Q: What surface of the target does the binder cover?

A: The target is a peptidase M56 domain-containing protein from Polaromonas. The binder, a nanobody, covers several helices and a neighboring loop and strand. All structures and outcomes here are computed predictions, not measurements.

Q: These are the sequences, numbered sequentially rather than by an antibody scheme.

Target: MIISTKLIPRGFSAFCLWPFIFVRPEFRSDTALIEHELVHYREQAWITPVWVILYLVSRKFRLAAEVRAYTRQIEVGGVTREQAAHALMSYRLGISYGKAMQELA

Starting binder: QVQLVESGGGLVQAGGSLRLSCAASGITISDYEMAWYRQDPGKQRALVARIDDDGDTYYDDSVKGRFTISRDNAKNTVHLQMNSLKPEDTAVYYCNALTLDYKVFYWGQGTQVTVSS

The two are predicted to dock like this:
Amino acid sequence: MIISTKLIPRGFSAFCLWPFIFVRPEFRSDTALIEHELVHYREQAWITPVWVILYLVSRKFRLAAEVRAYTRQIEVGGVTREQAAHALMSYRLGISYGKAMQELA
Amino acid sequence: QVQLVESGGGLVQAGGSLRLSCAASGITISDYEMAWYRQDPGKQRALVARIDDDGDTYYDDSVKGRFTISRDNAKNTVHLQMNSLKPEDTAVYYCNALTLDYKVFYWGQGTQVTVSS
Repeated sequence: MIISTKLIPRGFSAFCLWPFIFVRPEFRSDTALIEHELVHYREQAWITPVWVILYLVSRKFRLAAEVRAYTRQIEVGGVTREQAAHALMSYRLGISYGKAMQELA
Repeated sequence: QVQLVESGGGLVQAGGSLRLSCAASGITISDYEMAWYRQDPGKQRALVARIDDDGDTYYDDSVKGRFTISRDNAKNTVHLQMNSLKPEDTAVYYCNALTLDYKVFYWGQGTQVTVSS
């Protein structure tokens, strides 16, 4: 279920806590963003508490989760691999551009 | 409807200067991380400089000390001052806006910068 809300701070776009995807109203029609969050939605499902804990405490899990989400975003034509690699470097995951590009291959 | 429009590119002799501008509409740039990328023919876009919403800047080592990124939130514009230009700076330069959670990207059309020796 997708919920448009202004409670998400300005400058931020969306996040997923199954069974909900929360999105700021100005991004509600961004199909690529929604597909990004749907990857997290499908992975969370009945194991949402476990998924959230792993995402918060494990850099490897967080990297893998975001790589899967950006890969979907690339598939639907919302970003290029190069753009997604730059974004991955910004998550404080300790990876280089070359490593990010390898993960998105 | 978000639009980023670059201007200020062109042909310049080595050692010269150019000032690139990026005018944004449909977004308020103070809510975004803004950046300049450049792309050589047949290569991937490479980050040149970025400025976050707090004004902190980052520069690629190849341009550090020569290029300066700045933002004018009142005019909703971002600038790249390029000094001491070299032939290897020849590329198409793109303005970029990215949400603070890194999920939504906006790009300009690009502006050509050519530095002759």

Each design edits the parent, meaning the best binder so far. Is predicted binding better or worse with Tyr32Phe+Leu100Arg?

A: Neither; it is about the same, and the parent stays. In CDR1, Phe32 gives up a faint touch on target Phe27. In CDR3, Arg100 adds a hydrogen bond to the backbone of target Arg10 and, like leucine, lies against target Gly11 and Phe12, bonding backbone to backbone with Gly11.

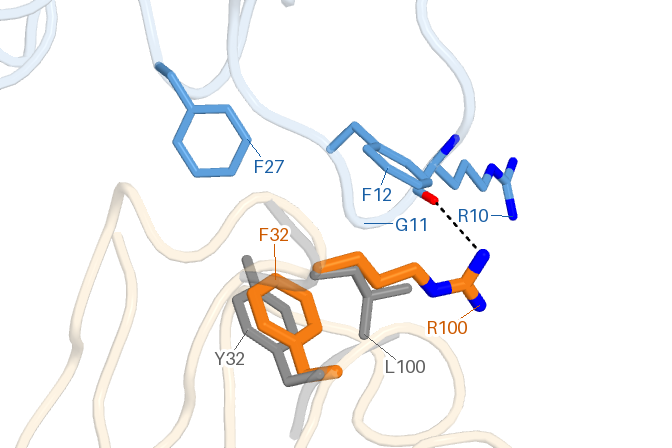
Tyr32Phe+Leu100Arg near target Arg10, Gly11, Phe12 and Phe27, with old side chains gray, new ones orange and target residues blue. In every panel, a dashed line is a polar contact in that particular model; the text counts only contacts that most of the models share.

Q: Would Glu33Asp+Asp54Ser+Tyr106Trp be expected to raise or lower binding?

A: Raise it, most likely, and this becomes the parent. Binder positions 33 and 54 make no steady contact before or after. Trp106 rests on target Phe27, which tyrosine only grazes. The broader ring may help, though its share is not isolated.

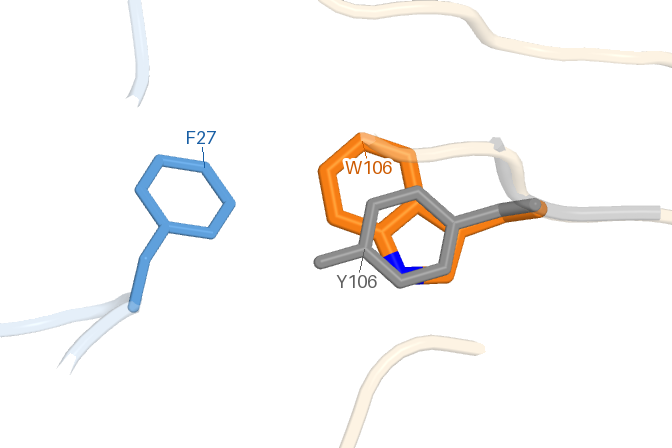
Tyr106Trp beside target Phe27.

Q: What would you expect from Leu100Arg+Tyr102Gly?

A: Expect stronger binding, probably; both edits carry forward. Arg100 keeps leucine's contacts. Gly102 gives up packing against target Ala87 and Ser90 but retains the backbone hydrogen bond to target Tyr70. Binder Asp33 and Tyr37 gain hydrogen bonds to target His86, so the nanobody may settle differently.

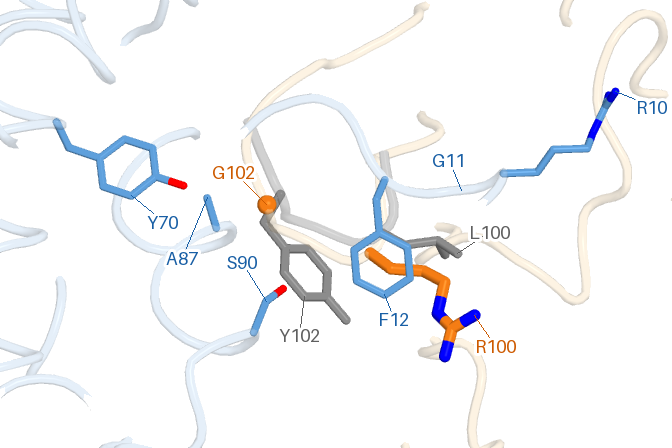
Leu100Arg+Tyr102Gly with target Gly11, Phe12, Tyr70, Ala87 and Ser90.

Q: Is Gly102Trp predicted to gain or lose affinity?

A: It loses predicted affinity. Tryptophan reaches target Ala87 and Ser90, but binder Asp33 and Tyr37 lose their hydrogen bonds to target His86. The bulky ring may shift the binder unfavorably.

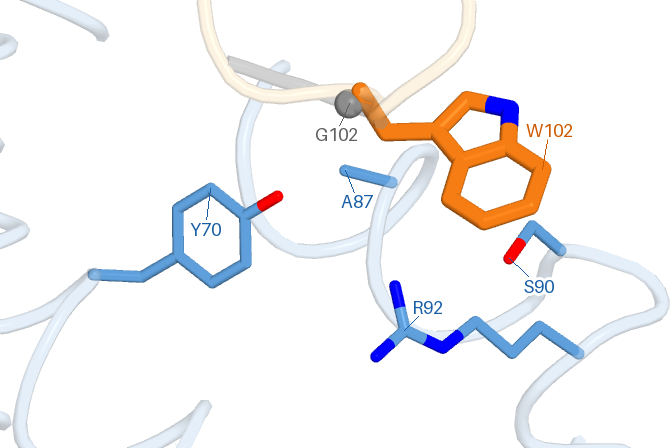
Gly102Trp with target Tyr70, Ala87 and Ser90.

Q: Is predicted binding better or worse with Asp33Pro+Tyr58Trp?

A: Worse, as modelled. In CDR2, Trp58 covers target Met89 and Tyr97 as tyrosine does. Pro33 cannot replace aspartate's hydrogen bond to target His86 and only brushes target Ser90, which is a plausible cause.

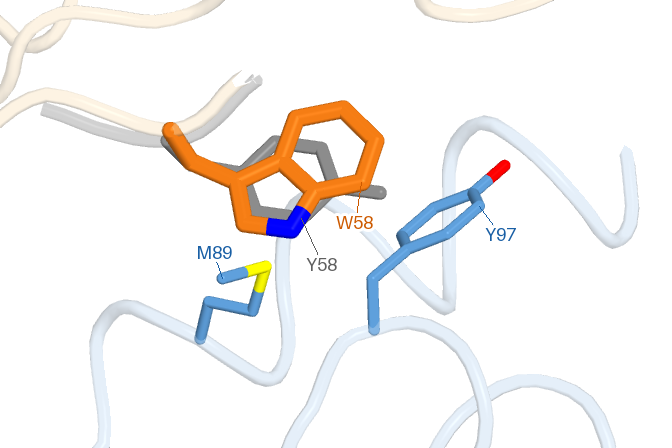
Tyr58Trp beside target Met89 and Tyr97.

Q: Would Tyr58Leu+Asp101Asn+Gly102Met be expected to raise or lower binding?

A: Lower it sharply, most likely. Leu58 leaves target Met89 and Tyr97. Asn101 keeps hydrogen bonds to target Ser13 and Ala14 but loses those to the backbone of target Ser13 and to target Tyr91. Met102 reaches target Ala87 and Ser90 while losing the bond to target Tyr70. Any of these losses could contribute.

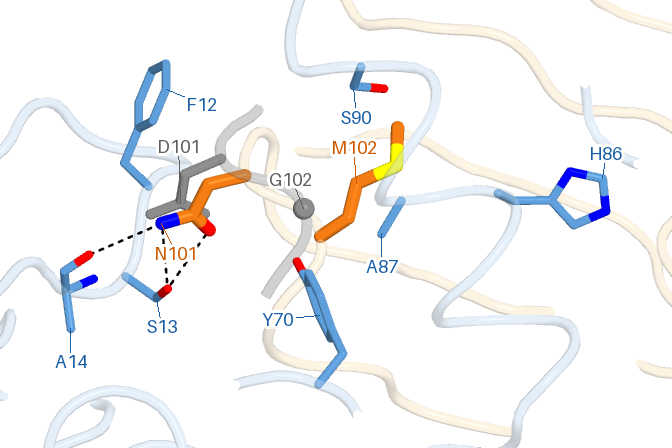
Asp101Asn+Gly102Met with target Ser13, Ala14, Tyr70, Ala87 and Ser90.

Q: What would you expect from Tyr32Leu+Tyr58Val+Lys103Ala?

A: Expect much weaker binding, with no reliable placement on the target. In the parent, Tyr32 meets target Gly11, and Tyr58 covers target Met89 and Tyr97. Lys103 lies along target Leu33 and His36, hydrogen-bonds to the backbone of target Ala14 and forms a salt bridge with target Glu37. Alanine lacks that reach and charge, making it a suspect, though the other edits may matter too.

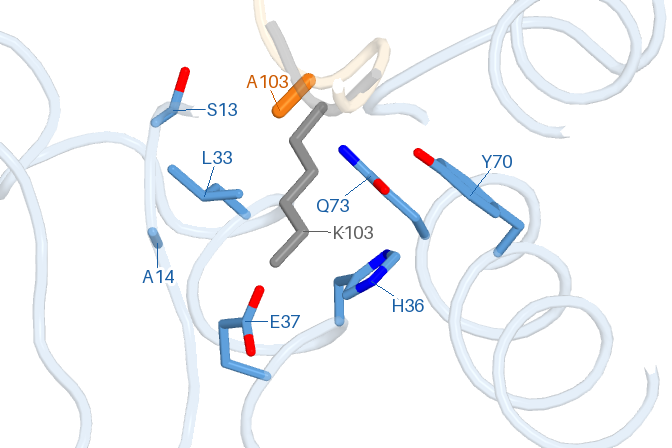
Lys103Ala with target Ala14, Leu33, His36 and Glu37.

Q: Is Phe105Leu predicted to gain or lose affinity?

A: It loses a great deal of predicted affinity. Leucine still meets target Val79 and Gln83, so the local contacts explain little. Elsewhere, binder Asp33 loses its bond to target His86, and framework Gln44 leaves target Thr80. A broad aromatic ring may help seat the binder.

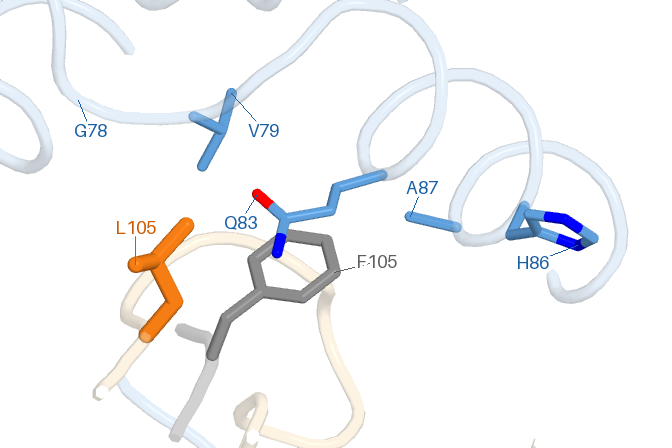
Phe105Leu beside target Val79 and Gln83.

Q: Is modelled binding better or worse with Arg50Phe+Tyr58His+Arg100Pro?

A: Far worse in the prediction, which finds no dependable bound arrangement. In the parent, Arg50 leans on target His86, Tyr58 on target Met89 and Tyr97, and Arg100 pairs its backbone with target Gly11. Proline lacks an amide hydrogen and restricts the backbone, so it could disrupt that pairing, but its effect is not isolated.

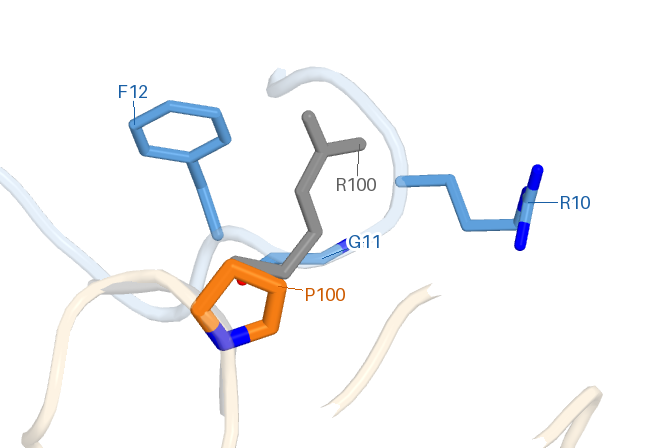
Arg100Pro with target Arg10, Gly11 and Phe12.

Q: Would Asp101Tyr be expected to raise or lower binding?

A: Lower it, most likely. Tyrosine lies against target Phe12, Ser90 and Tyr91, but forfeits aspartate's hydrogen bonds to target Ser13 and Ala14. A small carboxylate suits backbone amides and a serine hydroxyl, and extra packing apparently cannot compensate.

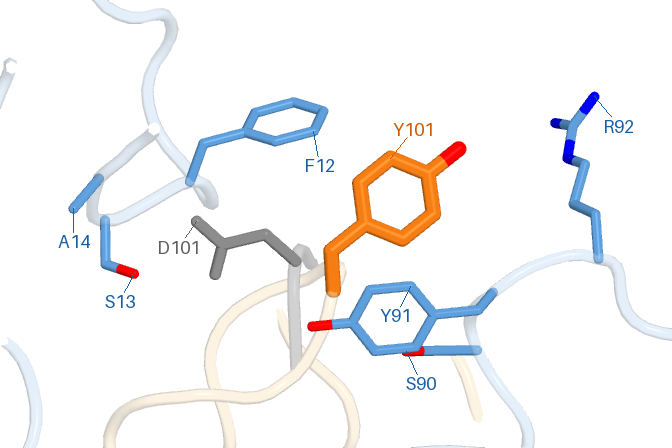
Asp101Tyr with target Phe12, Ser13, Ala14, Ser90 and Tyr91.

Q: What would you expect from Tyr32Arg?

A: Expect stronger binding, probably, making this the parent. Arginine only skims target Gly11, where tyrosine sits more firmly, so its own contacts do not explain the gain. The effect may be indirect, as binder Thr99 now meets target Phe27 and binder Phe105 reaches target Ala87.

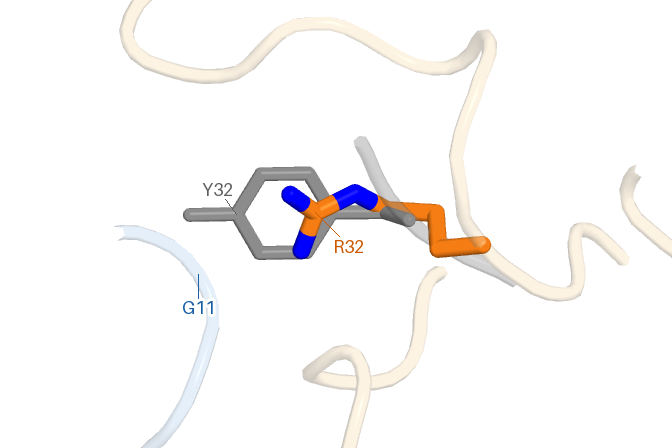
Tyr32Arg beside target Gly11.

Q: Is Asn96Ser+Gly102Phe predicted to gain or lose affinity?

A: It gains predicted affinity, and both edits are kept. In CDR3, Ser96 drops a marginal contact with target His86. Phe102 covers target Ala87, Ser90 and Tyr91 while keeping the backbone bond to target Tyr70. Binder Asp33 gains a hydrogen bond to target Ser90, and binder Asp52 and Asp53 form salt bridges with target Arg92. The ring may fill space without disturbing its neighbors, though Ser96 could also contribute.

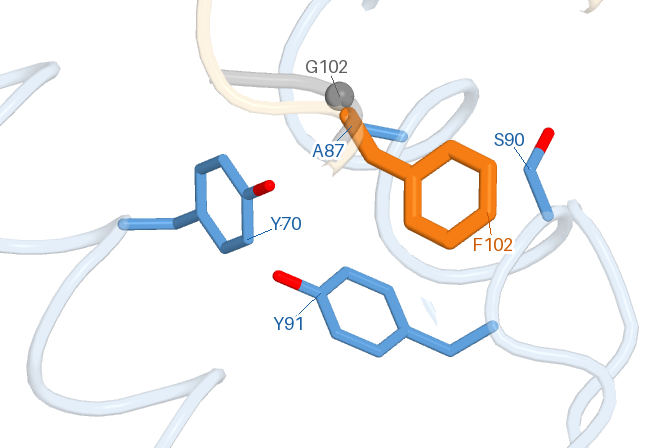
Gly102Phe with target Tyr70, Ala87, Ser90 and Tyr91.

Q: Is predicted binding better or worse with Asp52Leu+Phe102Trp?

A: Far worse, as computed. Uncharged Leu52 loses the salt bridge to target Arg92. Trp102 meets the same target residues as phenylalanine, but binder Asp33 loses its bond to target His86, as it does with Gly102Trp alone. Lost charge and added bulk may both hurt.

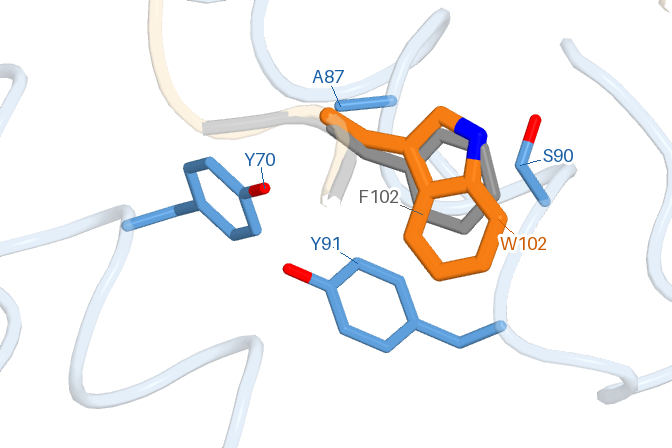
Phe102Trp with target Tyr70, Ala87, Ser90 and Tyr91.

Q: Would Ser54Asp+Arg100Leu be expected to raise or lower binding?

A: Neither; it would likely leave predicted binding about unchanged, so the parent stays. Asp54 turns serine's hydrogen bond with target Arg92 into a salt bridge, perhaps redundant beside binder Asp52 and Asp53. Leu100 keeps arginine's contacts with target Gly11 and Phe12, suggesting that the backbone matters more there than charge.

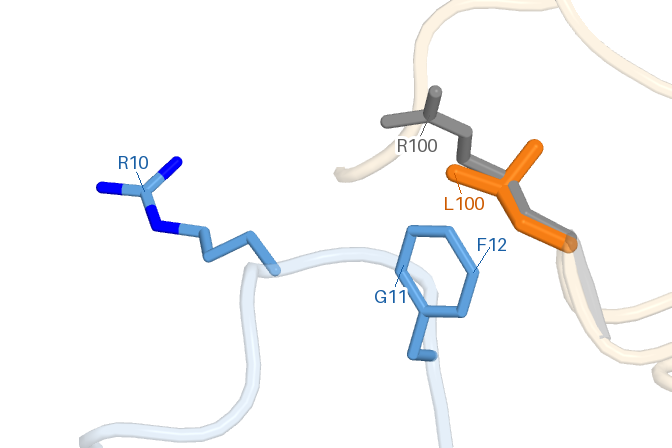
Arg100Leu with target Arg10, Gly11 and Phe12.

Q: What would you expect from Ala35Val+Asp53Val?

A: Expect much weaker binding, likely. Val53 abandons the salt bridge to target Arg92. In CDR1, Val35 presses on target His86, which alanine scarcely reaches, and binder Asp33 loses its bond to that histidine. Crowding could be compounding the lost charge.

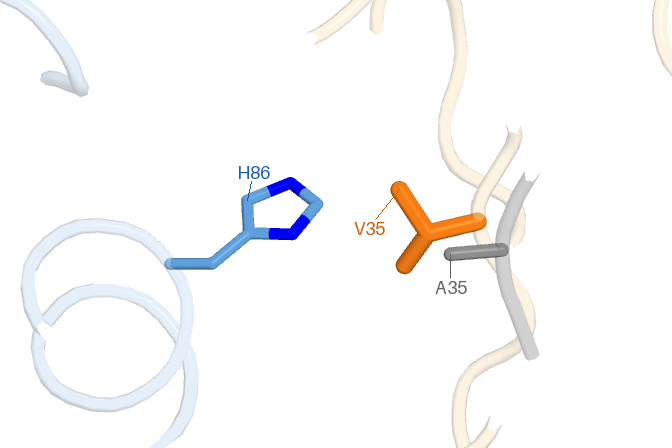
Ala35Val beside target His86.

Q: Is Asp101Leu predicted to gain or lose affinity?

A: It loses predicted affinity heavily, and no bound position is trustworthy. Leucine is close to aspartate in shape, but its side chain cannot hydrogen-bond to target Ser13 or Ala14. Together with Asp101Tyr, this suggests that the site needs a compact polar group.

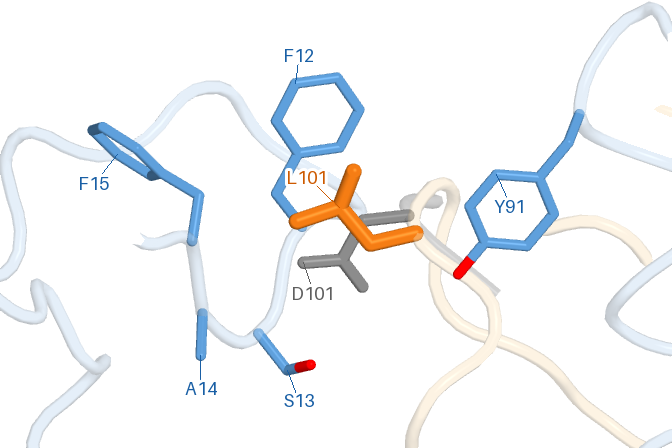
Asp101Leu with target Phe12, Ser13, Ala14 and Tyr91.

Q: Is modelled binding better or worse with Thr99Asn+Val104Trp?

A: Far worse, by prediction. Asn99 trades threonine's packing against target Phe27 for glancing contacts. Trp104 keeps target Phe27 but meets target Asp30 instead of Leu33. It may be too large for the hydrophobic spot that valine occupies, though either edit could be responsible.

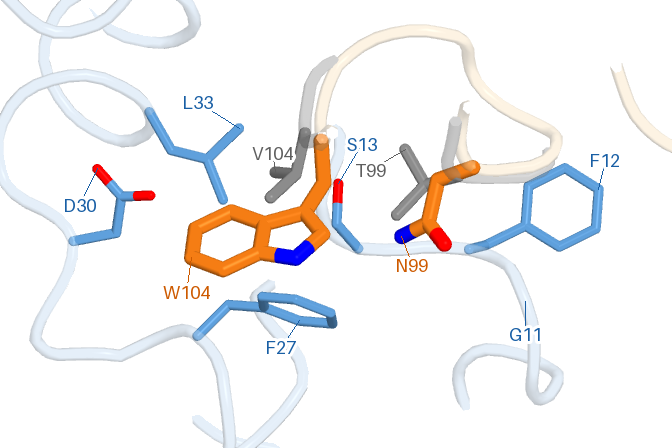
Thr99Asn+Val104Trp with target Phe27, Asp30 and Leu33.

Q: Would Phe102Ile be expected to raise or lower binding?

A: Lower it, most likely. Isoleucine keeps target Tyr70, Ala87 and Ser90 but falls short of target Tyr91, and binder Leu98 and Phe105 also lose contacts. A flat ring seems to fit better than a short, branched chain.

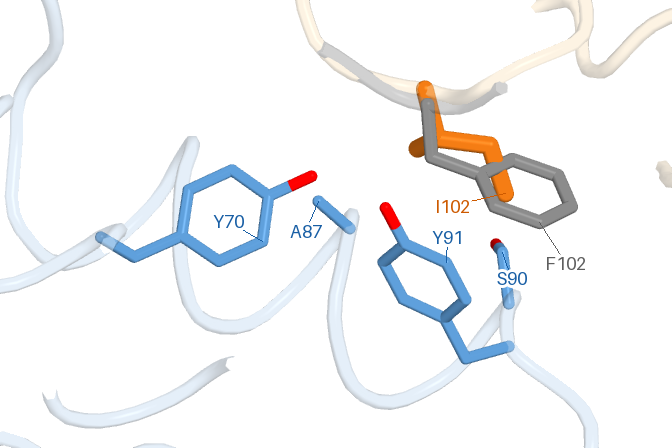
Phe102Ile with target Tyr70, Ala87, Ser90 and Tyr91.

Q: What would you expect from Val104Ile+Phe105Trp?

A: Expect roughly unchanged binding, so the parent stays. Ile104 meets target Phe27 and Leu33 as valine does. Trp105 holds target Val79 and Gln83 and exchanges target His86 for Ala87. Each edit preserves the side chain's character, which probably explains the tolerance.

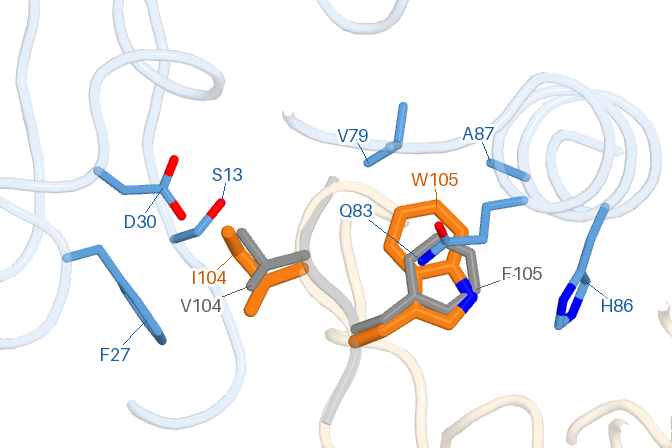
Val104Ile+Phe105Trp with target Phe27, Leu33, Val79, Gln83, His86 and Ala87.

Q: Which design is best overall?

A: The one reached with Asn96Ser+Gly102Phe. It has a confidently modelled interface and is predicted to bind far better than the start, from which it differs by Tyr32Arg+Glu33Asp+Asp54Ser+Asn96Ser+Leu100Arg+Tyr102Phe+Tyr106Trp.

Its sequence is: QVQLVESGGGLVQAGGSLRLSCAASGITISDRDMAWYRQDPGKQRALVARIDDSGDTYYDDSVKGRFTISRDNAKNTVHLQMNSLKPEDTAVYYCSALTRDFKVFWWGQGTQVTVSS

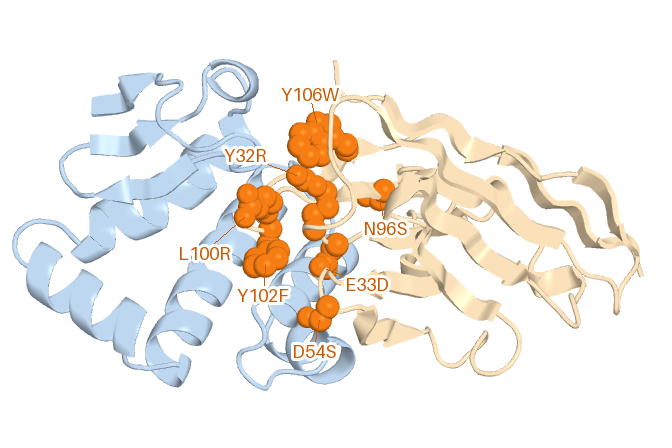
The whole final complex, with the target pale blue, the binder pale orange and side chains that differ from the start as orange spheres.

Q: What does this target want from a binder?

A: The predictions favor a CDR3 that combines precise polar contacts with well-sized packing. The clearest preferences are Asp101 for target Ser13 and Ala14, Phe102 over target Ala87, Ser90 and Tyr91, and an aromatic ring at binder position 105 against target Val79 and Gln83. Arg32 is also favored over tyrosine, despite little direct contact.

Combined edits give less certain support to Lys103 facing target Glu37, valine or isoleucine at binder position 104, and Thr99 and Trp106 against target Phe27. Binder position 100 accepts leucine or arginine, both pairing their backbone with target Gly11. Outside CDR3, the predictions favor Asp33 and Tyr37 bonding to target His86, Asp52 and Asp53 facing target Arg92, and Tyr58 over target Met89 and Tyr97.

On the binder, they argue against leucine or tyrosine at 101, tryptophan or isoleucine at 102, and leucine at 105. More tentatively, they disfavor proline at 33 or 100, extra bulk at 35, tryptophan at 104, and removing the charges at 52, 53 or 103.